Nanobody changes against a putative isochorismatase hydrolase

The target is a putative isochorismatase hydrolase from Chlamydiia.

Target sequence: MTRFAIDRNKSGLIVVDVQEKLYPKIDRYEELFQSLYKVICGCRVLGLPIVVSEQYPKGLGETLSQLIQLVGEEAIKLTKTTFSALGDEECRQQLLSLPVEQWVVVGIEAHVCVLQTARDLIQEGKEVVVINDAVGSRSIYDFSSAIAECRDMGARVSSTETLLFELLRDSKAPEFKEISKLVQCAQCSC

Starting nanobody, numbered sequentially along the chain: EVQLQASGGGFVQPGGSLRLSCAASGYTLKFPGRGWFRQAPGKEREFVSAIQLSGSGYTYYADSVKGRFTISRDNSKNTVYLQMNSLRAEDTATYYCAPTWGGGEYYSESMENYWGQGTQVTVSS

All structures and binding effects here are computed predictions, and none is an experimental measurement.

1. Can we order Q52Y with Y58V without worrying about losing binding? Both sit in the binder's CDR2. Q52 hydrogen-bonds to the backbone of target V45, while Y58 rests against target P174 and E175 and hydrogen-bonds to E178. Result: No, predicted binding drops sharply, and the starting design remains the running best. The model cannot place this candidate reliably on the target. Valine lacks tyrosine's reach and hydroxyl, and a ring at 52 may crowd the V45 helix, but either change could be responsible.

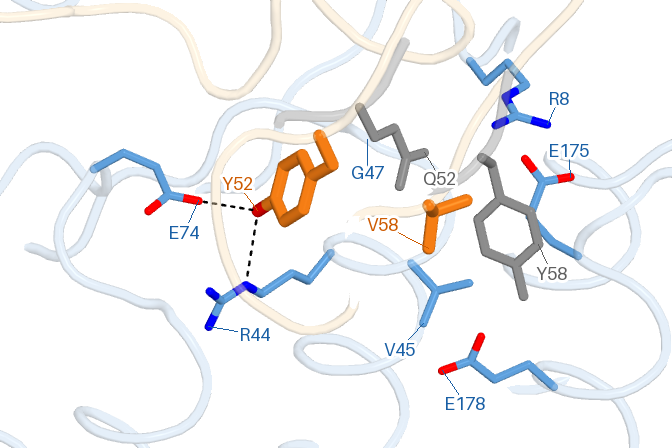
Q52Y and Y58V with target residues including V45, E175 and E178, with old side chains in gray, new ones in orange and the target's residues in blue. Only one of the repeated predictions is pictured each time, with dashes for its possible hydrogen bonds; the text goes by what most predictions agree on, which may be fewer bonds.

2. K30H: keep or toss, binding-wise? K30, in CDR1, only grazes target E74 and A75. Result: Either, since predicted binding is about the same, so the running best keeps K30. The histidine hydrogen-bonds to the backbone of E74 and lies against E74 and I76. These added contacts bring no clear gain, and they do not tell us why.

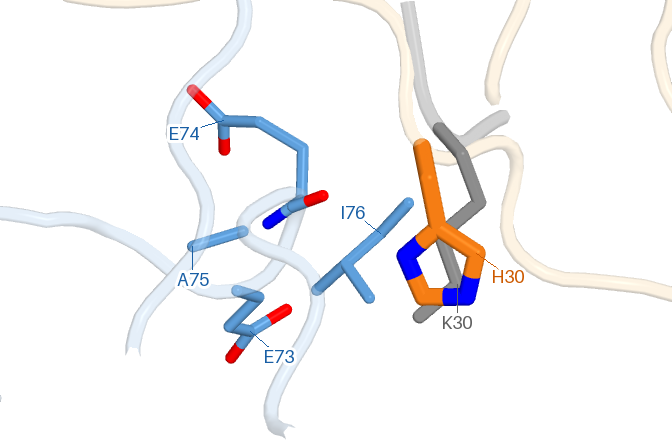
K30H with target E73, E74, A75 and I76.

3. Is F31R with G102F harmful or helpful to the complex? F31, in CDR1, packs against target P99. G102, in CDR3, makes a backbone-to-backbone hydrogen bond with target G47. Result: Very harmful in the prediction, and neither change is kept. No trustworthy bound structure emerges. Two backbones this close probably leave little room for a phenyl ring, and arginine is a less natural partner for proline than phenylalanine is. We cannot separate the two effects.

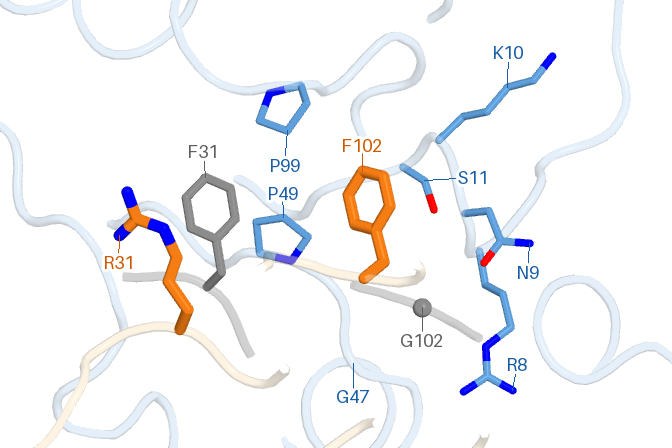
G102F and F31R with target residues including N9, G47, P49 and P99.

4. Does G103L with G104K weaken the interaction? In CDR3, the backbone of G103 hydrogen-bonds to target N9, which G104 merely brushes. Result: Yes, the modelled interaction weakens greatly, and the running best stands. Here too the binder finds no convincing placement. Glycine allows turns that other residues resist, so replacing two in a row with large residues may distort the loop.

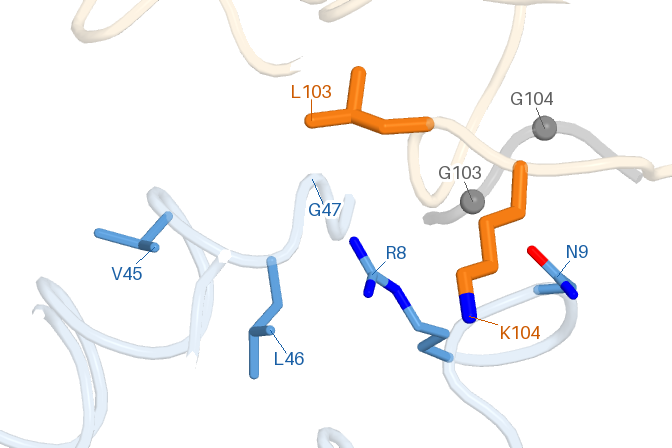
G103L and G104K with target R8, N9, V45, L46 and G47.

5. In which direction does L29M shift affinity? L29, in CDR1, has only a glancing contact with target E74. Result: Neither direction; predicted affinity is about unchanged, and L29 stays. Methionine makes no consistent contact with the target. Exchanging one hydrophobic side chain for another at the rim of the interface probably leaves little to gain or lose.

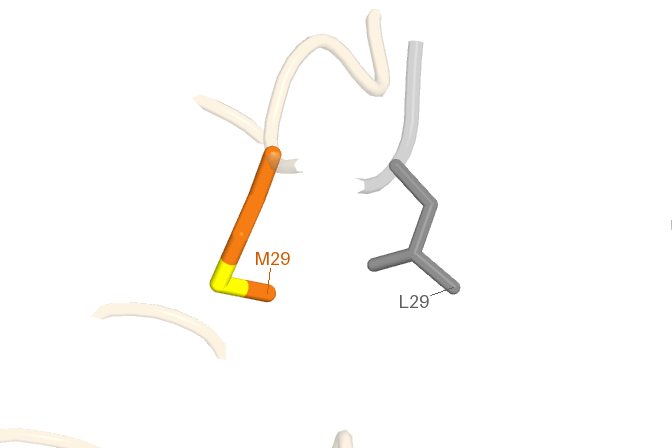
L29M, with no target residue near enough to be drawn.

6. Can we order F31L with Y58W without worrying about losing binding? Binder F31 lies on target P99, and binder Y58 covers P174 and E175 while hydrogen-bonding to E178. Result: No, binding is predicted to drop, so both changes are set aside. L31 touches P49 as well as P99, and W58 reproduces the tyrosine's contacts. Binder P32 gains packing on L48 and P49, and framework Y60 on P174. However, binder W101 and G103 both lose their hydrogen bonds to target N9. The pair may shift the binder enough to loosen CDR3, at a cost the extra packing does not repay.

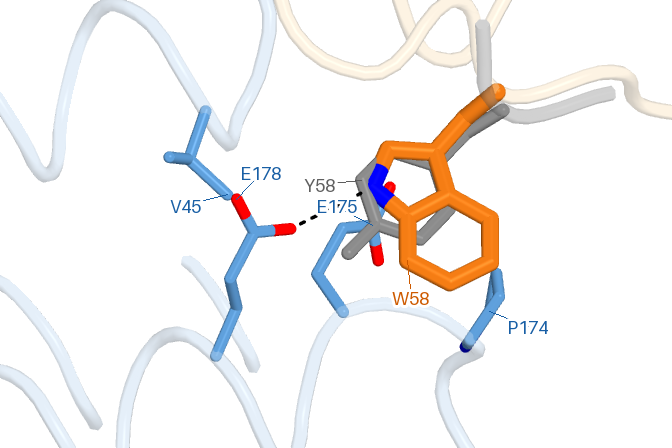
Y58W with target V45, P174, E175 and E178.

7. P32V with G103Y: keep or toss? P32, in CDR1, sits against target G47, and G103 bonds through its backbone to target N9. Result: Toss; predicted binding is much worse. V32 still touches G47, and Y103 keeps the backbone bond while adding packing on R8 and N9. Yet binder W101 loses its hydrogen bond to the N9 backbone. A bulky ring may displace CDR3, or CDR1 may miss the stiffness of proline.

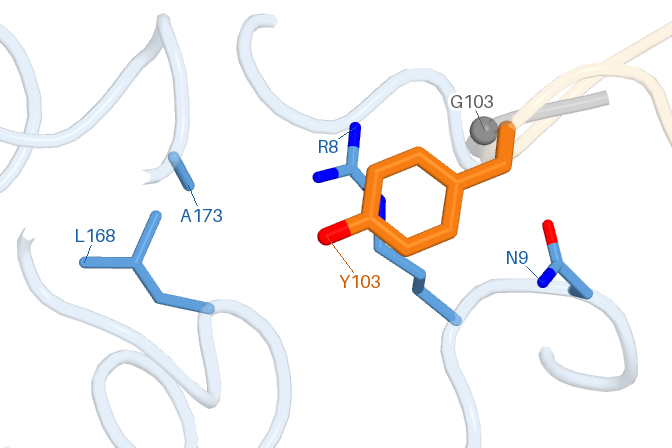
G103Y with target R8, N9, L168 and A173.

8. Is K30G harmful or helpful to the complex? Binder K30, as before, makes only marginal contact with target E74 and A75. Result: Helpful, by prediction, and this candidate becomes the running best. G30 forms a backbone-to-backbone hydrogen bond with E74. Its neighbours engage too: binder Y27 hydrogen-bonds to and packs against target E73, and L29 settles onto E74. Removing the side chain seems to let CDR1 lie closer to this target loop, which histidine may have been too large to allow.

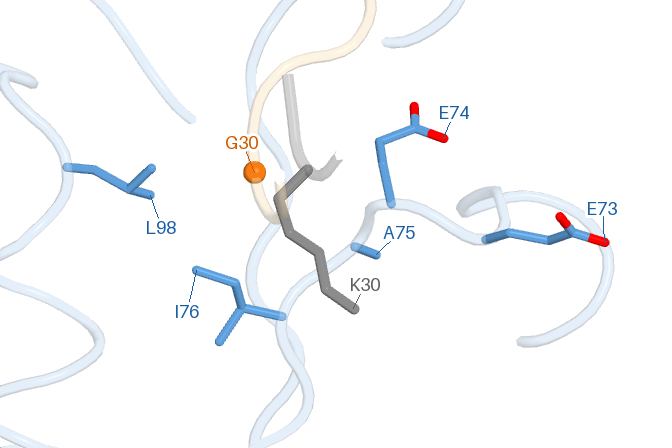
K30G with target E73, E74, A75, I76 and L98.

9. Does G104T weaken the interaction? Binder G104 is only just in touch with target N9. Result: Yes, the predicted interaction weakens, and G104 stays. This happens even though threonine hydrogen-bonds to N9 through both its backbone and its side chain. The contacts do not explain the loss. One possibility is that a branched residue strains a turn that suits glycine.

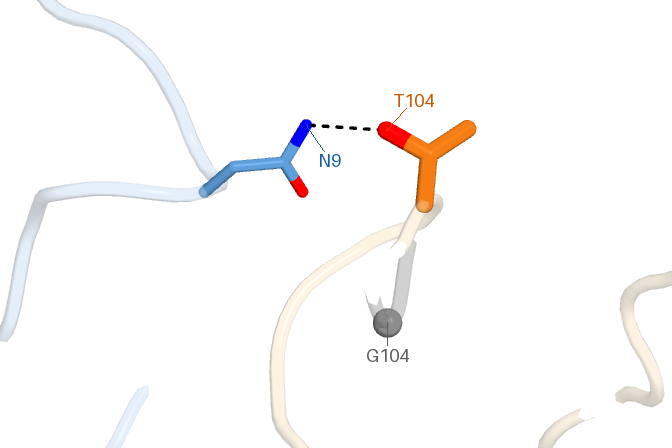
G104T with target N9.

10. In which direction does G30L shift affinity? In the running best, G30 pairs its backbone with that of target E74. Result: Downward; predicted affinity falls, and G30 is retained. Leucine packs against E74 and I76, but the backbone bond disappears, as does the packing of binder Y27 on E73 and binder P32 on E74. Together with lysine and histidine, this suggests that a large side chain here holds CDR1 away from its best fit.

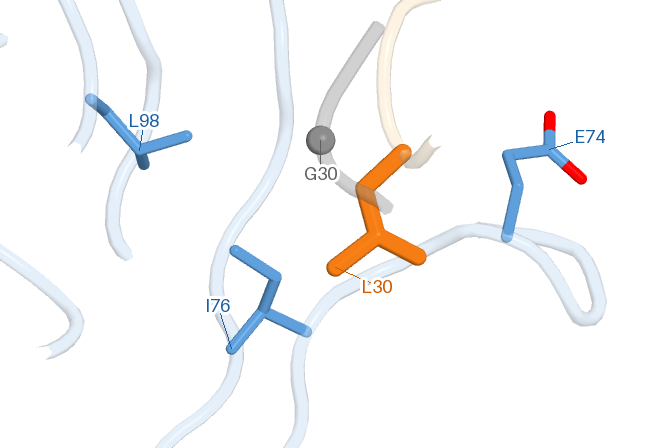
G30L with target E74, I76 and L98.

11. Can we order Y106R without worrying about losing binding? In the running best, Y106 of CDR3 hydrogen-bonds to target E101. Result: Yes, predicted binding improves, and Y106R joins K30G in the running best. Arginine forms a salt bridge with E101, hydrogen-bonds to the backbone of N9 and lies along N9 and K10. Its positive charge and long reach probably explain the gain, since one side chain now links an acidic residue to the N9 loop.

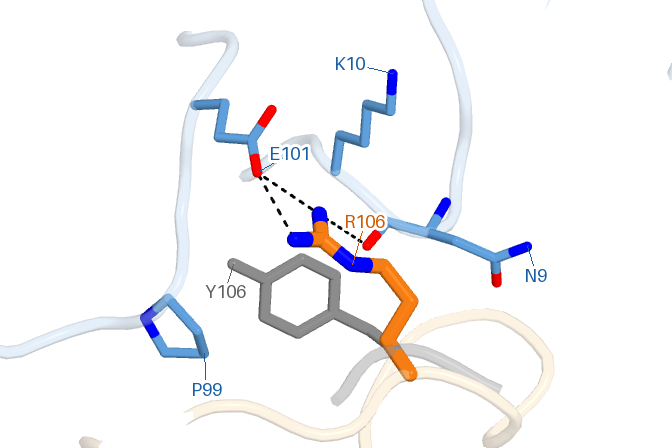
Y106R with target N9, K10, P99 and E101.

12. L29V: keep or toss? Binder L29 now rests on target E74. Result: Either; predicted binding barely moves, so the running best keeps leucine. Valine touches target I76 instead. One peripheral contact appears to substitute for another, which fits the indifference to methionine earlier.

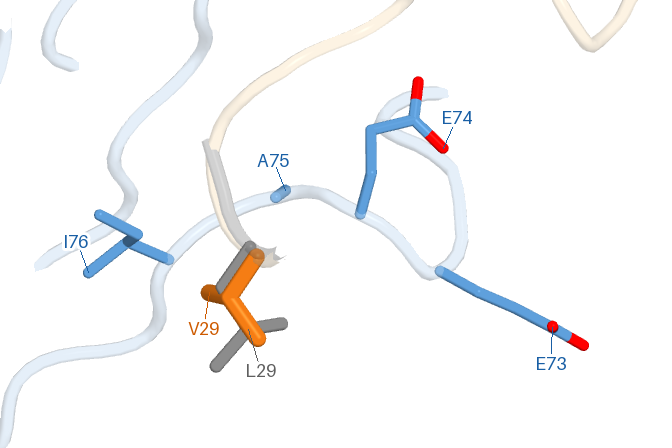
L29V with target E73, E74, A75 and I76.

13. Is Q52R with W101F harmful or helpful to the complex? Binder Q52 bonds to the backbone of target V45. Binder W101, in CDR3, hydrogen-bonds to the N9 backbone and packs against N9, P49 and P99. Result: Neither; the pair is predicted to be roughly neutral and is not carried forward. R52 bonds to the backbones of R44 and V45, touches G47 and forms a salt bridge with E175, but it also approaches the like charge of target R8. F101 keeps the packing and adds K10, though it has no ring NH to donate a hydrogen bond. Binder R106 trades its bond to the N9 backbone for one to the P99 backbone and packs on target E101, while binder M111 meets P99. Gains and losses may cancel, so we cannot call either change neutral alone.

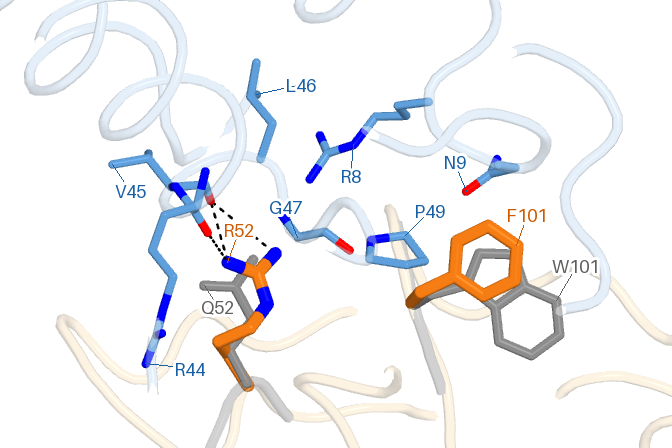
W101F and Q52R with target residues including R8, N9, R44, V45 and P49.

14. Does G102H weaken the interaction? Binder G102 lies backbone to backbone with target G47, joined by a hydrogen bond. Result: Yes, the predicted loss is large, and G102 stays. Histidine keeps that bond, adds others to R8, E175 and the L46 backbone, and packs against R8, L46 and G47. Binder W101 also reaches target V100. But binder Y60 loses its bond to R8, and G103 its bond to N9. The ring seems to intrude on an existing polar network. With the earlier candidate carrying G102F, this suggests there is little room for bulk here.

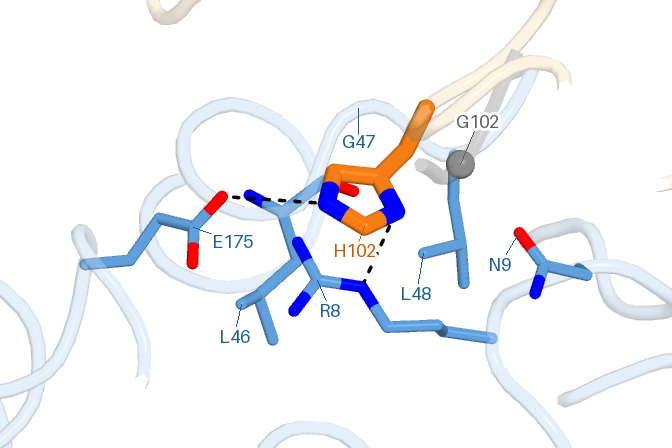
G102H with target R8, N9, L46, G47, L48 and E175.

15. In which direction does G103N with S110A shift affinity? Both are in CDR3, where G103 bonds through its backbone to target N9 and S110 only skims target S97 and P99. Result: Upward; predicted affinity rises, and both changes enter the running best. N103 keeps the backbone bond and adds a side-chain hydrogen bond to N9, while A110 has no lasting target contact. A compact amide may fit where the leucine and tyrosine of earlier candidates did not. That bond is a plausible source of the gain, but neither change is tested alone.

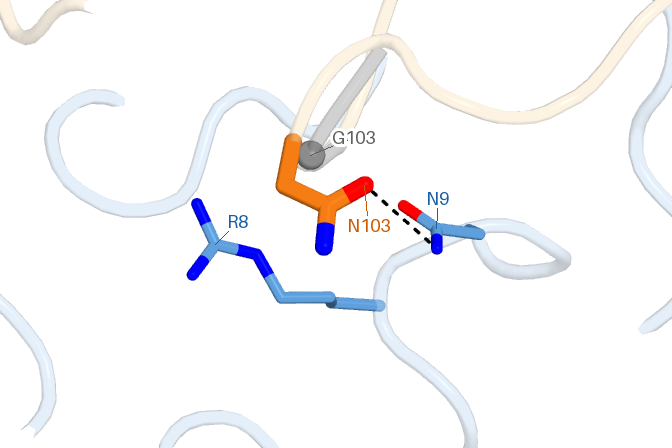
G103N with target R8 and N9.

16. Can we order L29R with S56H without worrying about losing binding? Binder L29 rests on target E74, and S56, in CDR2, hydrogen-bonds to target E178. Result: Yes, predicted binding holds about steady, and the running best is unchanged. R29 drifts lightly over several target residues, including E74, I76 and Q94, without forming a salt bridge. H56 only grazes E178. Both original contacts appear dispensable, perhaps because position 29 is peripheral and Y58 also bonds to E178.

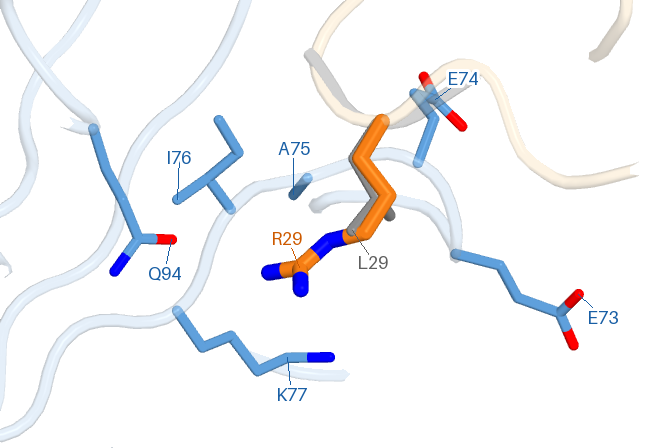
L29R with target E73, E74, A75, I76, K77 and Q94.

The best design overall is candidate 15, which carries K30G, G103N, Y106R and S110A. It is predicted to bind far better than the start, with a confidently modelled interface.

Final sequence: EVQLQASGGGFVQPGGSLRLSCAASGYTLGFPGRGWFRQAPGKEREFVSAIQLSGSGYTYYADSVKGRFTISRDNSKNTVYLQMNSLRAEDTATYYCAPTWGNGERYSEAMENYWGQGTQVTVSS

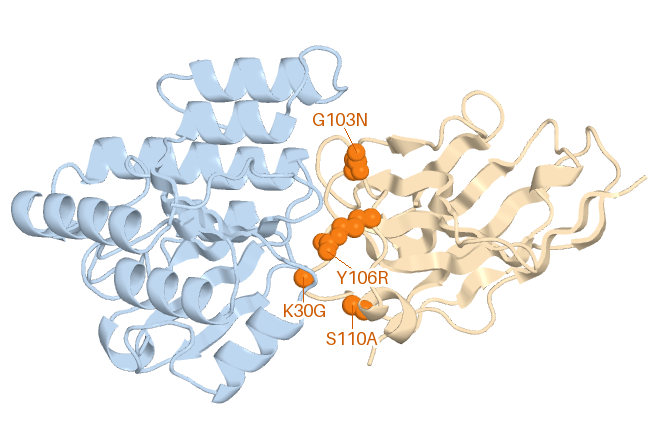
The whole final complex, with the target in pale blue, the binder in pale orange and the side chains that differ from the start as orange spheres.

So what does this target want from a binder? The predictions favor close backbone contact, with glycine at binder position 30 against target E74 and at 102 against G47. Around target N9, they favor glycine at 104, a compact polar asparagine at 103 (seen only together with A110), and arginine at 106 reaching to target E101. The best design keeps aromatic rings at 31 and 101 against the target's prolines, and P32 against G47 and E74. It also keeps Q52 on the V45 backbone, and tyrosines at 27, 58 and 60 bonding to target E73, E178, and R8 and E175, respectively. These retained residues are never changed singly, so their individual worth is less certain. Position 29 tolerates varied side chains, and 56 may have some latitude too.

The predictions argue against bulk at binder positions 30 and 102 to 104, and against changes that cost several existing hydrogen bonds around target R8 and N9. Added contacts tend to help only when the rest of the modelled interface stays in place.